Variants of a minibinder against a SnoaL-like protein

The target was a SnoaL-like domain-containing protein from Betaproteobacteria.

Target sequence: MSTQQSNAESHQSAVQRMVDFFEHITPDTVAELSRIYAVDARFKDPFNDVIGLPDIQRIFSHMFVALDQPRFVVLERVVQGPQCFLTWEFRFRFNRFSPDTEQVILGATHVAFNEAGLVTLHRDYWDAAEELYEKLPVVGGVMRWLKKRANS

Starting binder sequence: SKANEELVDFLMKHLYFSPEARAVLKQLKKVGGFNMWDLIGAVVSAKEREDLVRKLREILEDAQ

Predicted starting complex, target first:
Amino acid sequence: MSTQQSNAESHQSAVQRMVDFFEHITPDTVAELSRIYAVDARFKDPFNDVIGLPDIQRIFSHMFVALDQPRFVVLERVVQGPQCFLTWEFRFRFNRFSPDTEQVILGATHVAFNEAGLVTLHRDYWDAAEELYEKLPVVGGVMRWLKKRANS
Amino acid sequence: SKANEELVDFLMKHLYFSPEARAVLKQLKKVGGFNMWDLIGAVVSAKEREDLVRKLREILEDAQ
């Protein structure tokens, strides 16, 4: 009883620490990802599949260069033993084109923790194709479709 | 980078682009040193064909 309850509270604390870290992530706190990830953690998303804290730190450092005001808003969490499933919004602005409009990408993450409460597996699930298609301007698509019909 | 090349391939496979836009996309793939999210932003925000070509050329110029 006490050991199982202590493990559950430890897993909840690891999840809360991770959520707090990512919801308040800044260019400066990326250096502190060693407090969240094991040194040999695997990180996978639609564009990346890397092993090791240095590569994970590089991904998040580049996020702040590639986008303006990137931030995460965690919506739901389900914790089961040393695993957690999160749903979230990733909010950001493009640097060049339409920078005044905040973009939102919806996604989910599966993480697994080691006994020290560090993440050993981080896998993001979001359909990059579906999320990007939803952002496309309707006018461009309609004009291409109309021109195709006119030429046939 | 590999991610940038895969993004260009994805876009050209799944979306229709004018011949001029496709030519710029092919050049971007060769150069590879552009901000992936600038390309995504250009495609998402483009109002019409000429606007997209202009945005793609801006990205290409900065990458060269």

All structures and effects on binding were computed, not measured.

The first round tested K55V in the binder's fourth helix, and predicted affinity was lower than for the starting design, which remained the incumbent. Lys55 had rested against the target's Phe97, whereas the variant could not be placed reliably on the target. The long hydrocarbon stem of lysine can cover an aromatic ring, and valine may have been too short to do the same.

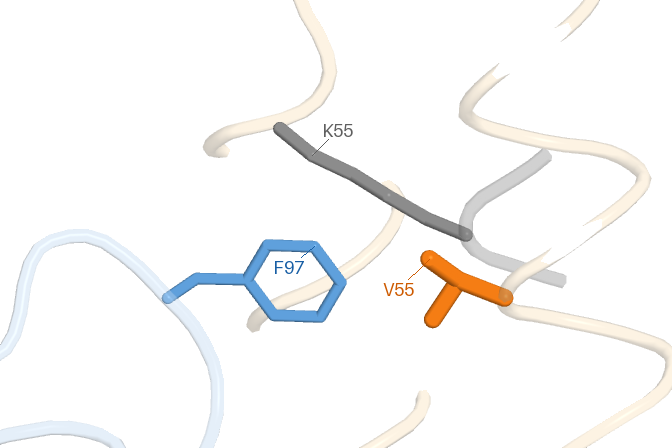
K55V beside target Phe97, with the old side chain in gray, the new one in orange and the target in blue. Each close-up shows one of several predicted models, with close polar atoms joined by dashes; the discussion ignores those that don't recur across predictions.

Round two made K47I in the loop between the binder's third and fourth helices, and the modelled interaction got weaker. Lys47 had no consistent partner on the target, and the variant's binding position was uncertain, so the contacts did not explain the loss.

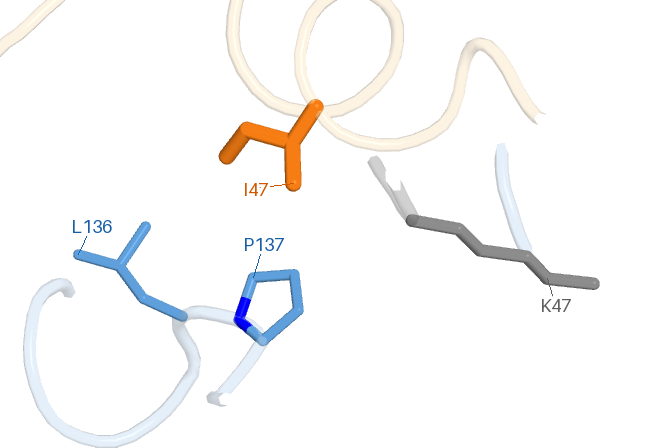
K47I near target Leu136 and Pro137, with the variant overlaid on the earlier design's pose.

With F10R, in the binder's first helix, predicted affinity decreased. Phe10 had lain against the target's Ala129, and no dependable arrangement emerged for the arginine variant. An alanine methyl group offers nothing to compensate a charge, which suggested that this spot suited a nonpolar partner.

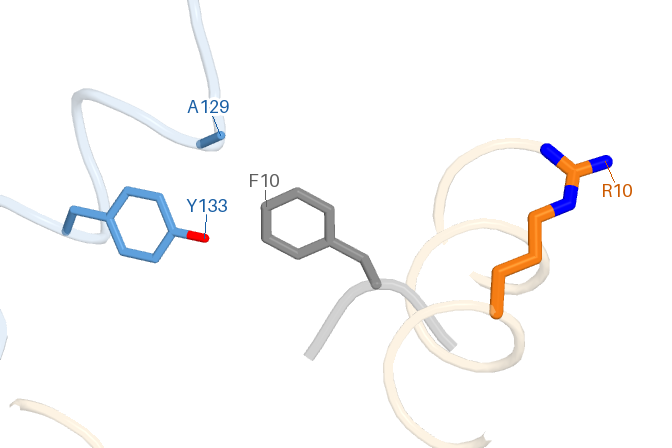
F10R near target Ala129 and Tyr133, with the variant overlaid on the earlier design's pose.

The mutation I40V, in the binder's third helix, left predicted affinity about the same and was not kept. Ile40 had contacted the target's Phe94. Valine is also branched and nonpolar and may have served similarly, although the variant's placement was too uncertain to show this.

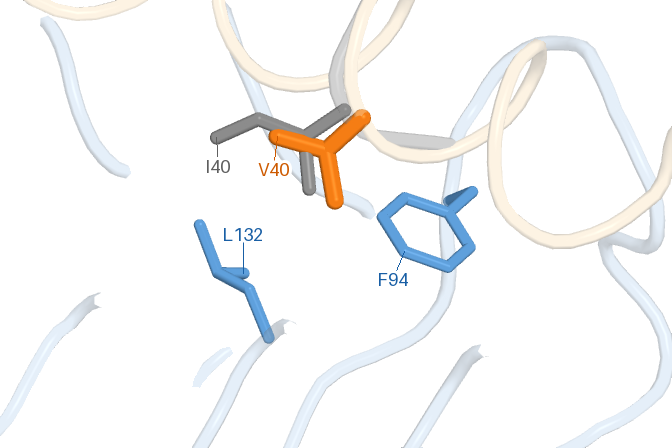
I40V with target Phe94 and Leu132.

Round five introduced D62Y in the binder's fourth helix. The modelled interaction was about as strong as before, and the starting design stayed the incumbent. Asp62 had formed a salt bridge with the target's Arg96, which neutral tyrosine cannot do. The bridge may have contributed little, or the ring may have compensated for it; without a reliable model of the complex, the question stayed open.

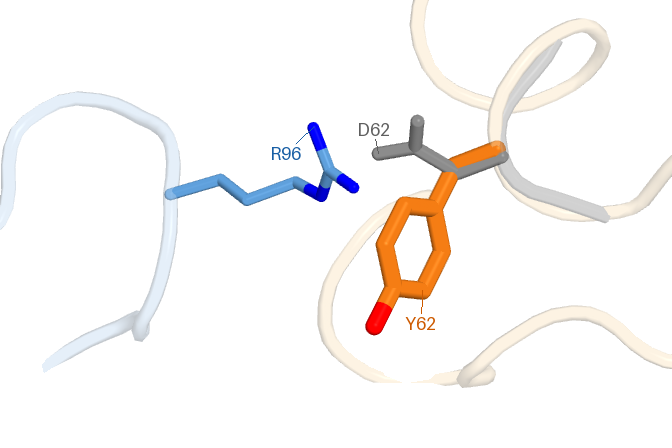
D62Y beside target Arg96, with the variant overlaid on the earlier design's pose.

Round six made E48S in the loop after the binder's third helix, and predicted affinity was much higher. Glu48 had made no consistent contact, and Ser48 only grazed the target's Pro137, but the binder as a whole moved. Its Phe10 gained contact with target Phe47, and its His14 with target Tyr133. Binder Asn35 switched its hydrogen bond from the backbone of target Ala66 to that of His62, while binder Asp38 stopped packing against target Arg96. The benefit was probably indirect, with a small, neutral loop residue allowing the first helix to settle against aromatic groups on the target. The E48S variant became the incumbent.

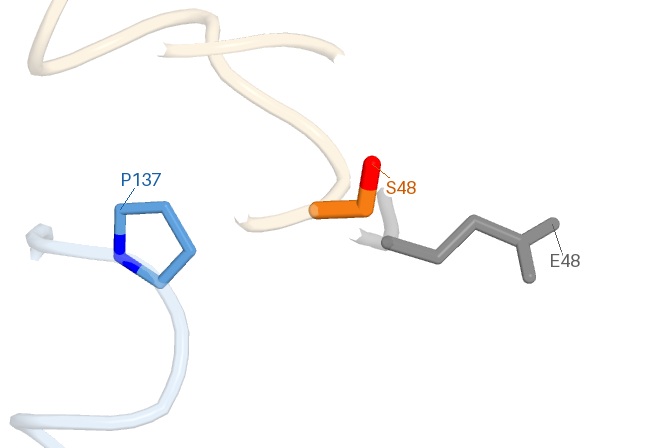
E48S beside target Pro137.

On this new background, I40A in the third helix lowered predicted affinity. Binder Ile40 had by then reached both Phe94 and Leu132 of the target, and alanine kept only Phe94. Given that valine had been tolerated in the starting design, the position seemed to accept modest trimming but to need more nonpolar bulk than a methyl group.

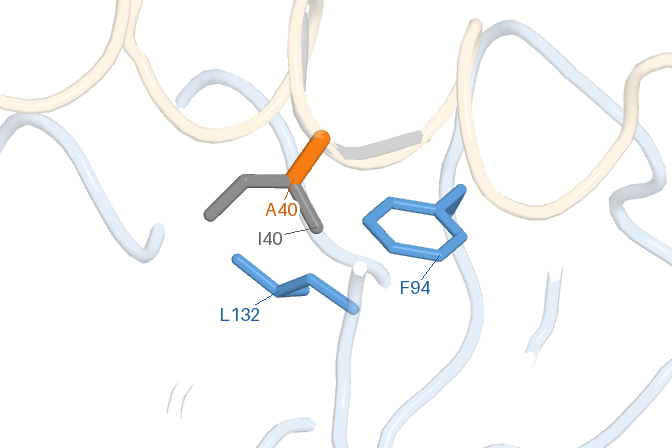
I40A with target Phe94 and Leu132.

In round eight, M36V near the start of the binder's third helix made the modelled interaction much weaker. Met36 had leaned on the target's Phe47, while valine found no regular partner. Binder His14, Ile40 and Val43 also lost their contacts with target Tyr133, Leu132 and Leu136, respectively. Methionine's long, flexible chain probably spanned a distance that valine could not, and so helped hold the surrounding interface together.

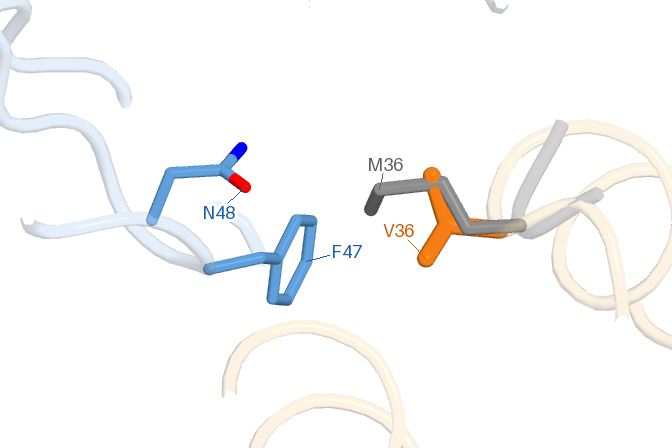
M36V with target Phe47 and Asn48.

Round nine returned to the binder's loop with S48H, and predicted affinity decreased sharply. Histidine lost serine's glancing contact with target Pro137, and the binder shifted. Its Leu7 and Phe10 came away from target Phe47, and Phe10 also left target Ala128. Features of the starting design reappeared: binder Asn35 hydrogen-bonded to the backbone of target Ala66, and binder Asp38 packed against target Arg96. Since both glutamate and histidine fared far worse than serine, small size or a backbone preference seemed a likelier explanation than removal of negative charge alone.

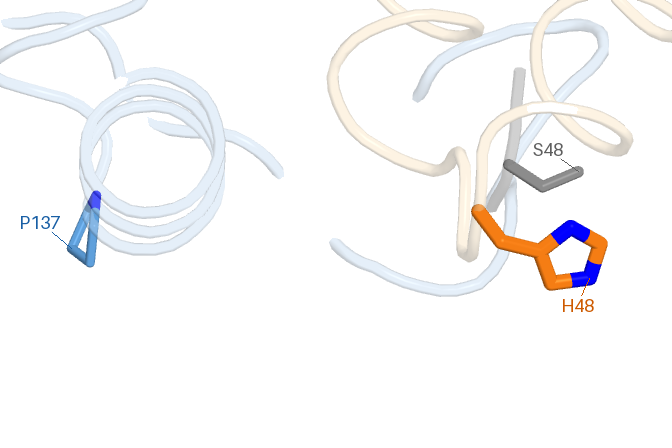
S48H beside target Pro137.

The mutation S45Y, toward the end of the binder's third helix, gave much lower predicted affinity. Ser45 had touched the target's Phe97. Tyrosine lay against target Phe94, Phe97 and Ser98 and formed hydrogen bonds to Gln103 and the backbone of Thr101. The binder moved, however, separating its Trp37 from target Met63 and its Ile40 from target Leu132. Making room for the ring apparently cost more across the interface than the new local contacts returned.

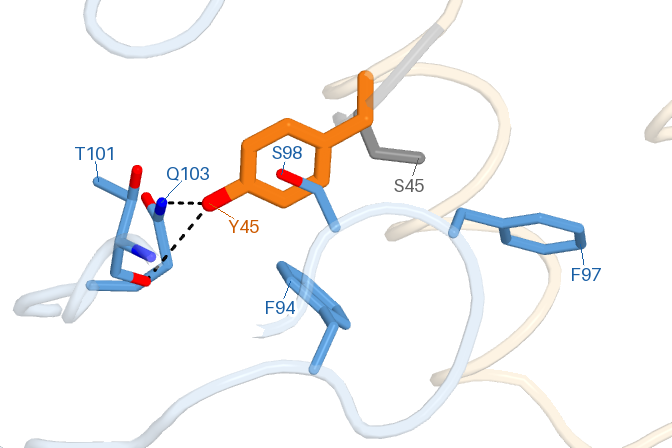
S45Y among target Phe94, Phe97, Ser98, Thr101 and Gln103.

When I59Q was made in the binder's fourth helix, the modelled interaction got much weaker. Ile59 had packed against the target's Phe97, and the variant had no trustworthy binding position. A polar amide is costly to bury without hydrogen-bond partners and was probably a poor replacement for hydrocarbon beside this ring.

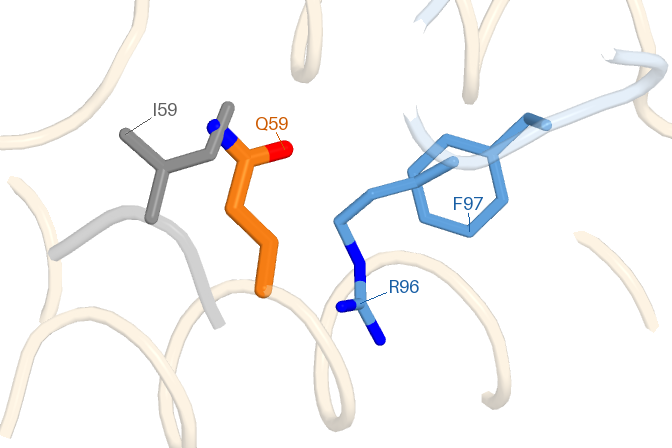
I59Q with target Arg96 and Phe97.

Round twelve tested W37F in the binder's third helix, and predicted affinity decreased greatly. Trp37 had nestled among the target's Met63, Ala66, Leu67, Phe90, Phe92 and Ile105, a hydrophobic pocket built from helix, loop and strand residues. With phenylalanine, the complex could not be modelled with confidence. Aromatic character alone seemed insufficient, perhaps because it took the larger indole to fill the space.

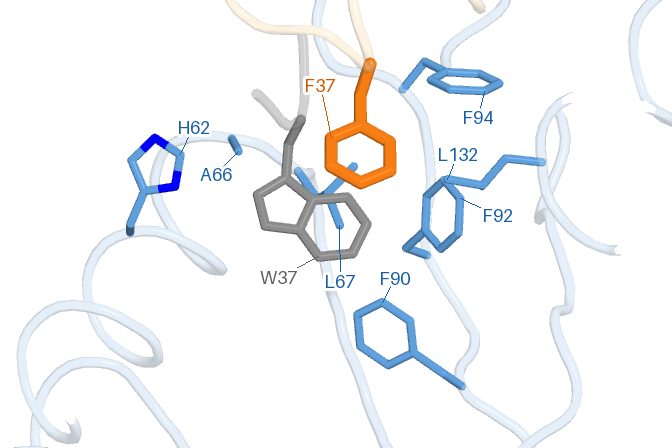
W37F among target His62, Ala66, Leu67, Phe90, Phe92, Phe94 and Leu132.

With G41A, in the middle of the same helix, predicted affinity was lower. Binder Gly41 had only brushed the target's Phe94 and Phe97, and alanine packed against both. The binder shifted, restoring the hydrogen bond from its Asn35 to the backbone of target Ala66 and bringing its Asp38 and Glu58 against target Arg96 and Phe97, respectively. Meanwhile its Ala3, Leu7 and Phe10 all lost target Phe47. Alanine usually stabilizes a helix relative to glycine, but here the added methyl may have acted as a wedge.

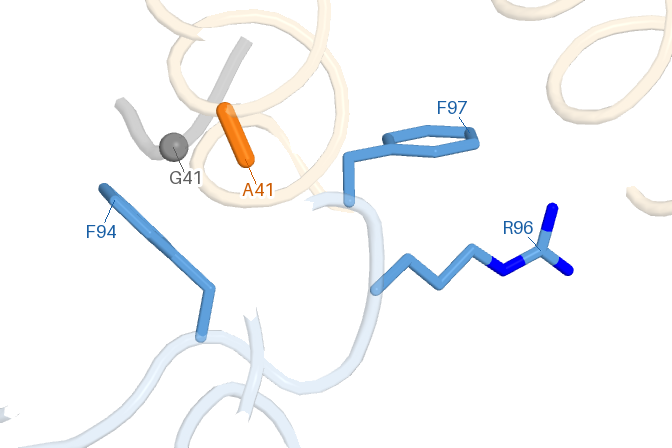
G41A with target Phe94, Arg96 and Phe97.

Round fourteen made R49E at the start of the binder's fourth helix, and predicted affinity increased. Arg49 had made marginal contact with target Pro137 and Val138, whereas glutamate had no consistent partner. As the binder repositioned, its Leu15 met target Leu132 and Tyr133, and its Asp38 packed against target Arg96. In exchange, binder Trp37, Ile40 and Val43 lost target Met63, Leu132 and Leu136, respectively. These trades did not clearly explain the gain. A negative charge is generally favorable at the amino end of a helix, so glutamate may have helped through the binder's own structure. The mutation joined E48S in the new incumbent.

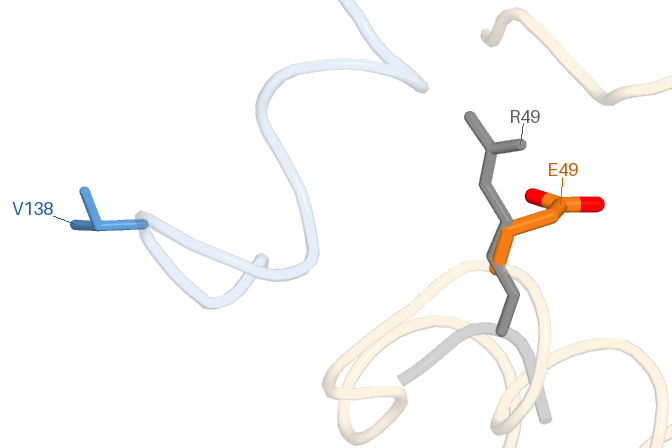
R49E near target Val138.

Against that incumbent, F10M in the first helix weakened the modelled interaction. Binder Phe10 had covered the target's Phe47, Ala128 and Ala129, but methionine retained only Phe47, and binder Leu15 lost target Leu132. Together with the earlier arginine result, this suggested that the site favored a broad nonpolar ring over a flexible chain, charged or not.

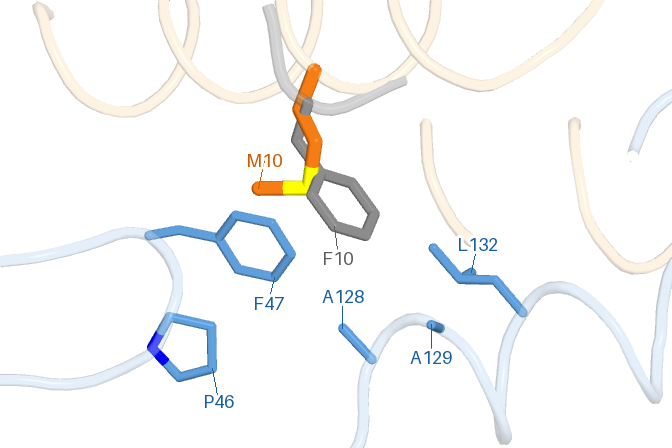
F10M with target Pro46, Phe47, Ala128, Ala129 and Leu132.

The mutation G41R, in the binder's third helix, made predicted affinity far lower. Glycine had sat just within reach of target Phe94 and Phe97, and the arginine variant could not be positioned reliably. Crowding would fit both substitutions tried here, with a long, charged side chain being harder to accommodate than alanine's methyl.

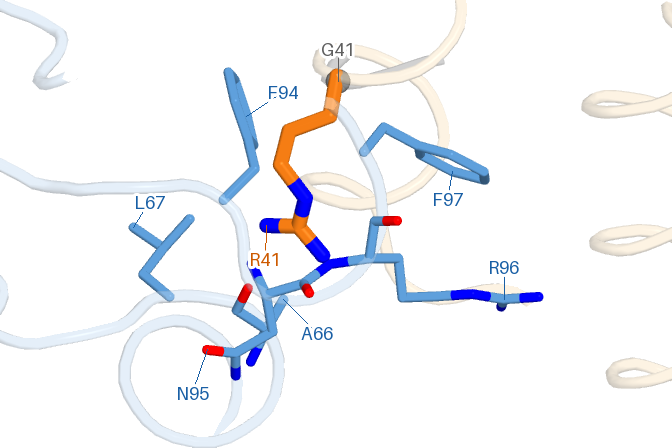
G41R near target Ala66, Leu67, Phe94, Asn95, Arg96 and Phe97, with the variant overlaid on the earlier design's pose.

Round seventeen tested A42V in the same helix, and predicted affinity was essentially unchanged. Valine touched the target's Phe97 as alanine had, although binder Asp38 no longer packed against target Arg96. There appeared to be room for a somewhat larger group but no net benefit from it, and the incumbent was retained.

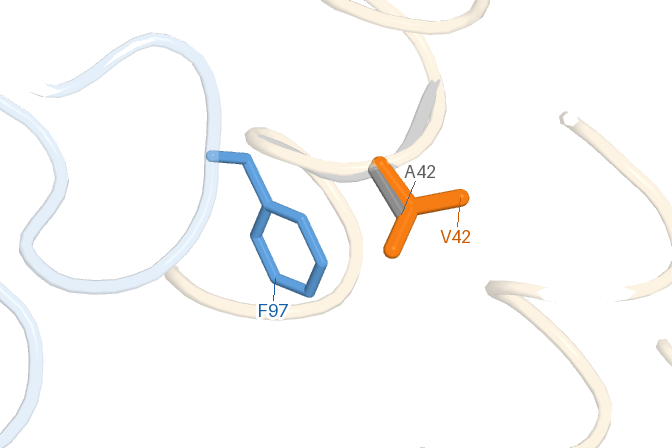
A42V beside target Phe97.

The best design overall was E48S+R49E, with much higher predicted affinity than the starting design and a confidently modelled interface.

Final binder sequence: SKANEELVDFLMKHLYFSPEARAVLKQLKKVGGFNMWDLIGAVVSAKSEEDLVRKLREILEDAQ

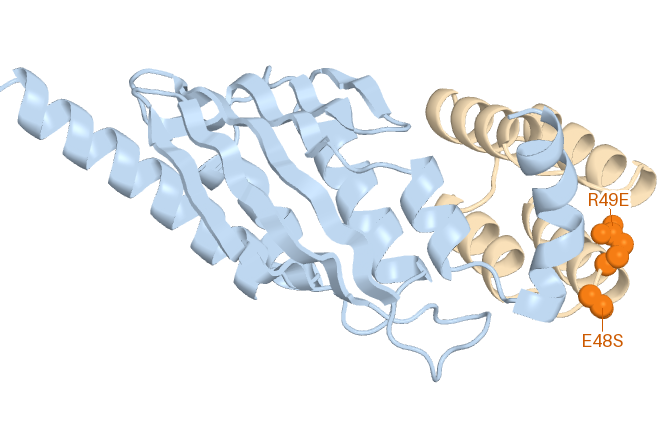
The whole final complex, with the target in pale blue, the binder in pale orange and the side chains changed by E48S+R49E as orange spheres.

For this target, the predictions favored a largely hydrophobic interface centered on the binder's third helix. They called for tryptophan at binder position 37, against target Leu67, Phe90, Phe92 and Ile105; the reach of methionine at 36, against target Phe47; and a nonpolar group larger than alanine at 40, against target Phe94. On the other helices, they preferred phenylalanine at binder position 10, across target Phe47, Ala128 and Ala129, and the hydrocarbon of binder Ile59 and Lys55 around target Phe97. Binder Asp38, Glu58 and Asp62 formed salt bridges with target Arg96 in the final model, although Asp62 had been replaceable in the starting design and the others went untested.

The predictions also favored keeping certain binder residues small, namely Gly41, Ser45 and Ser48, and preferred lysine at 47 and glutamate at 49 even though neither consistently touched the target. The changes to avoid were shrinking the main hydrophobic side chains substantially, replacing them with polar ones, and adding bulk at binder positions 41 and 45, where extra contact with target Phe94 and Phe97 came with lost packing elsewhere and lower predicted affinity.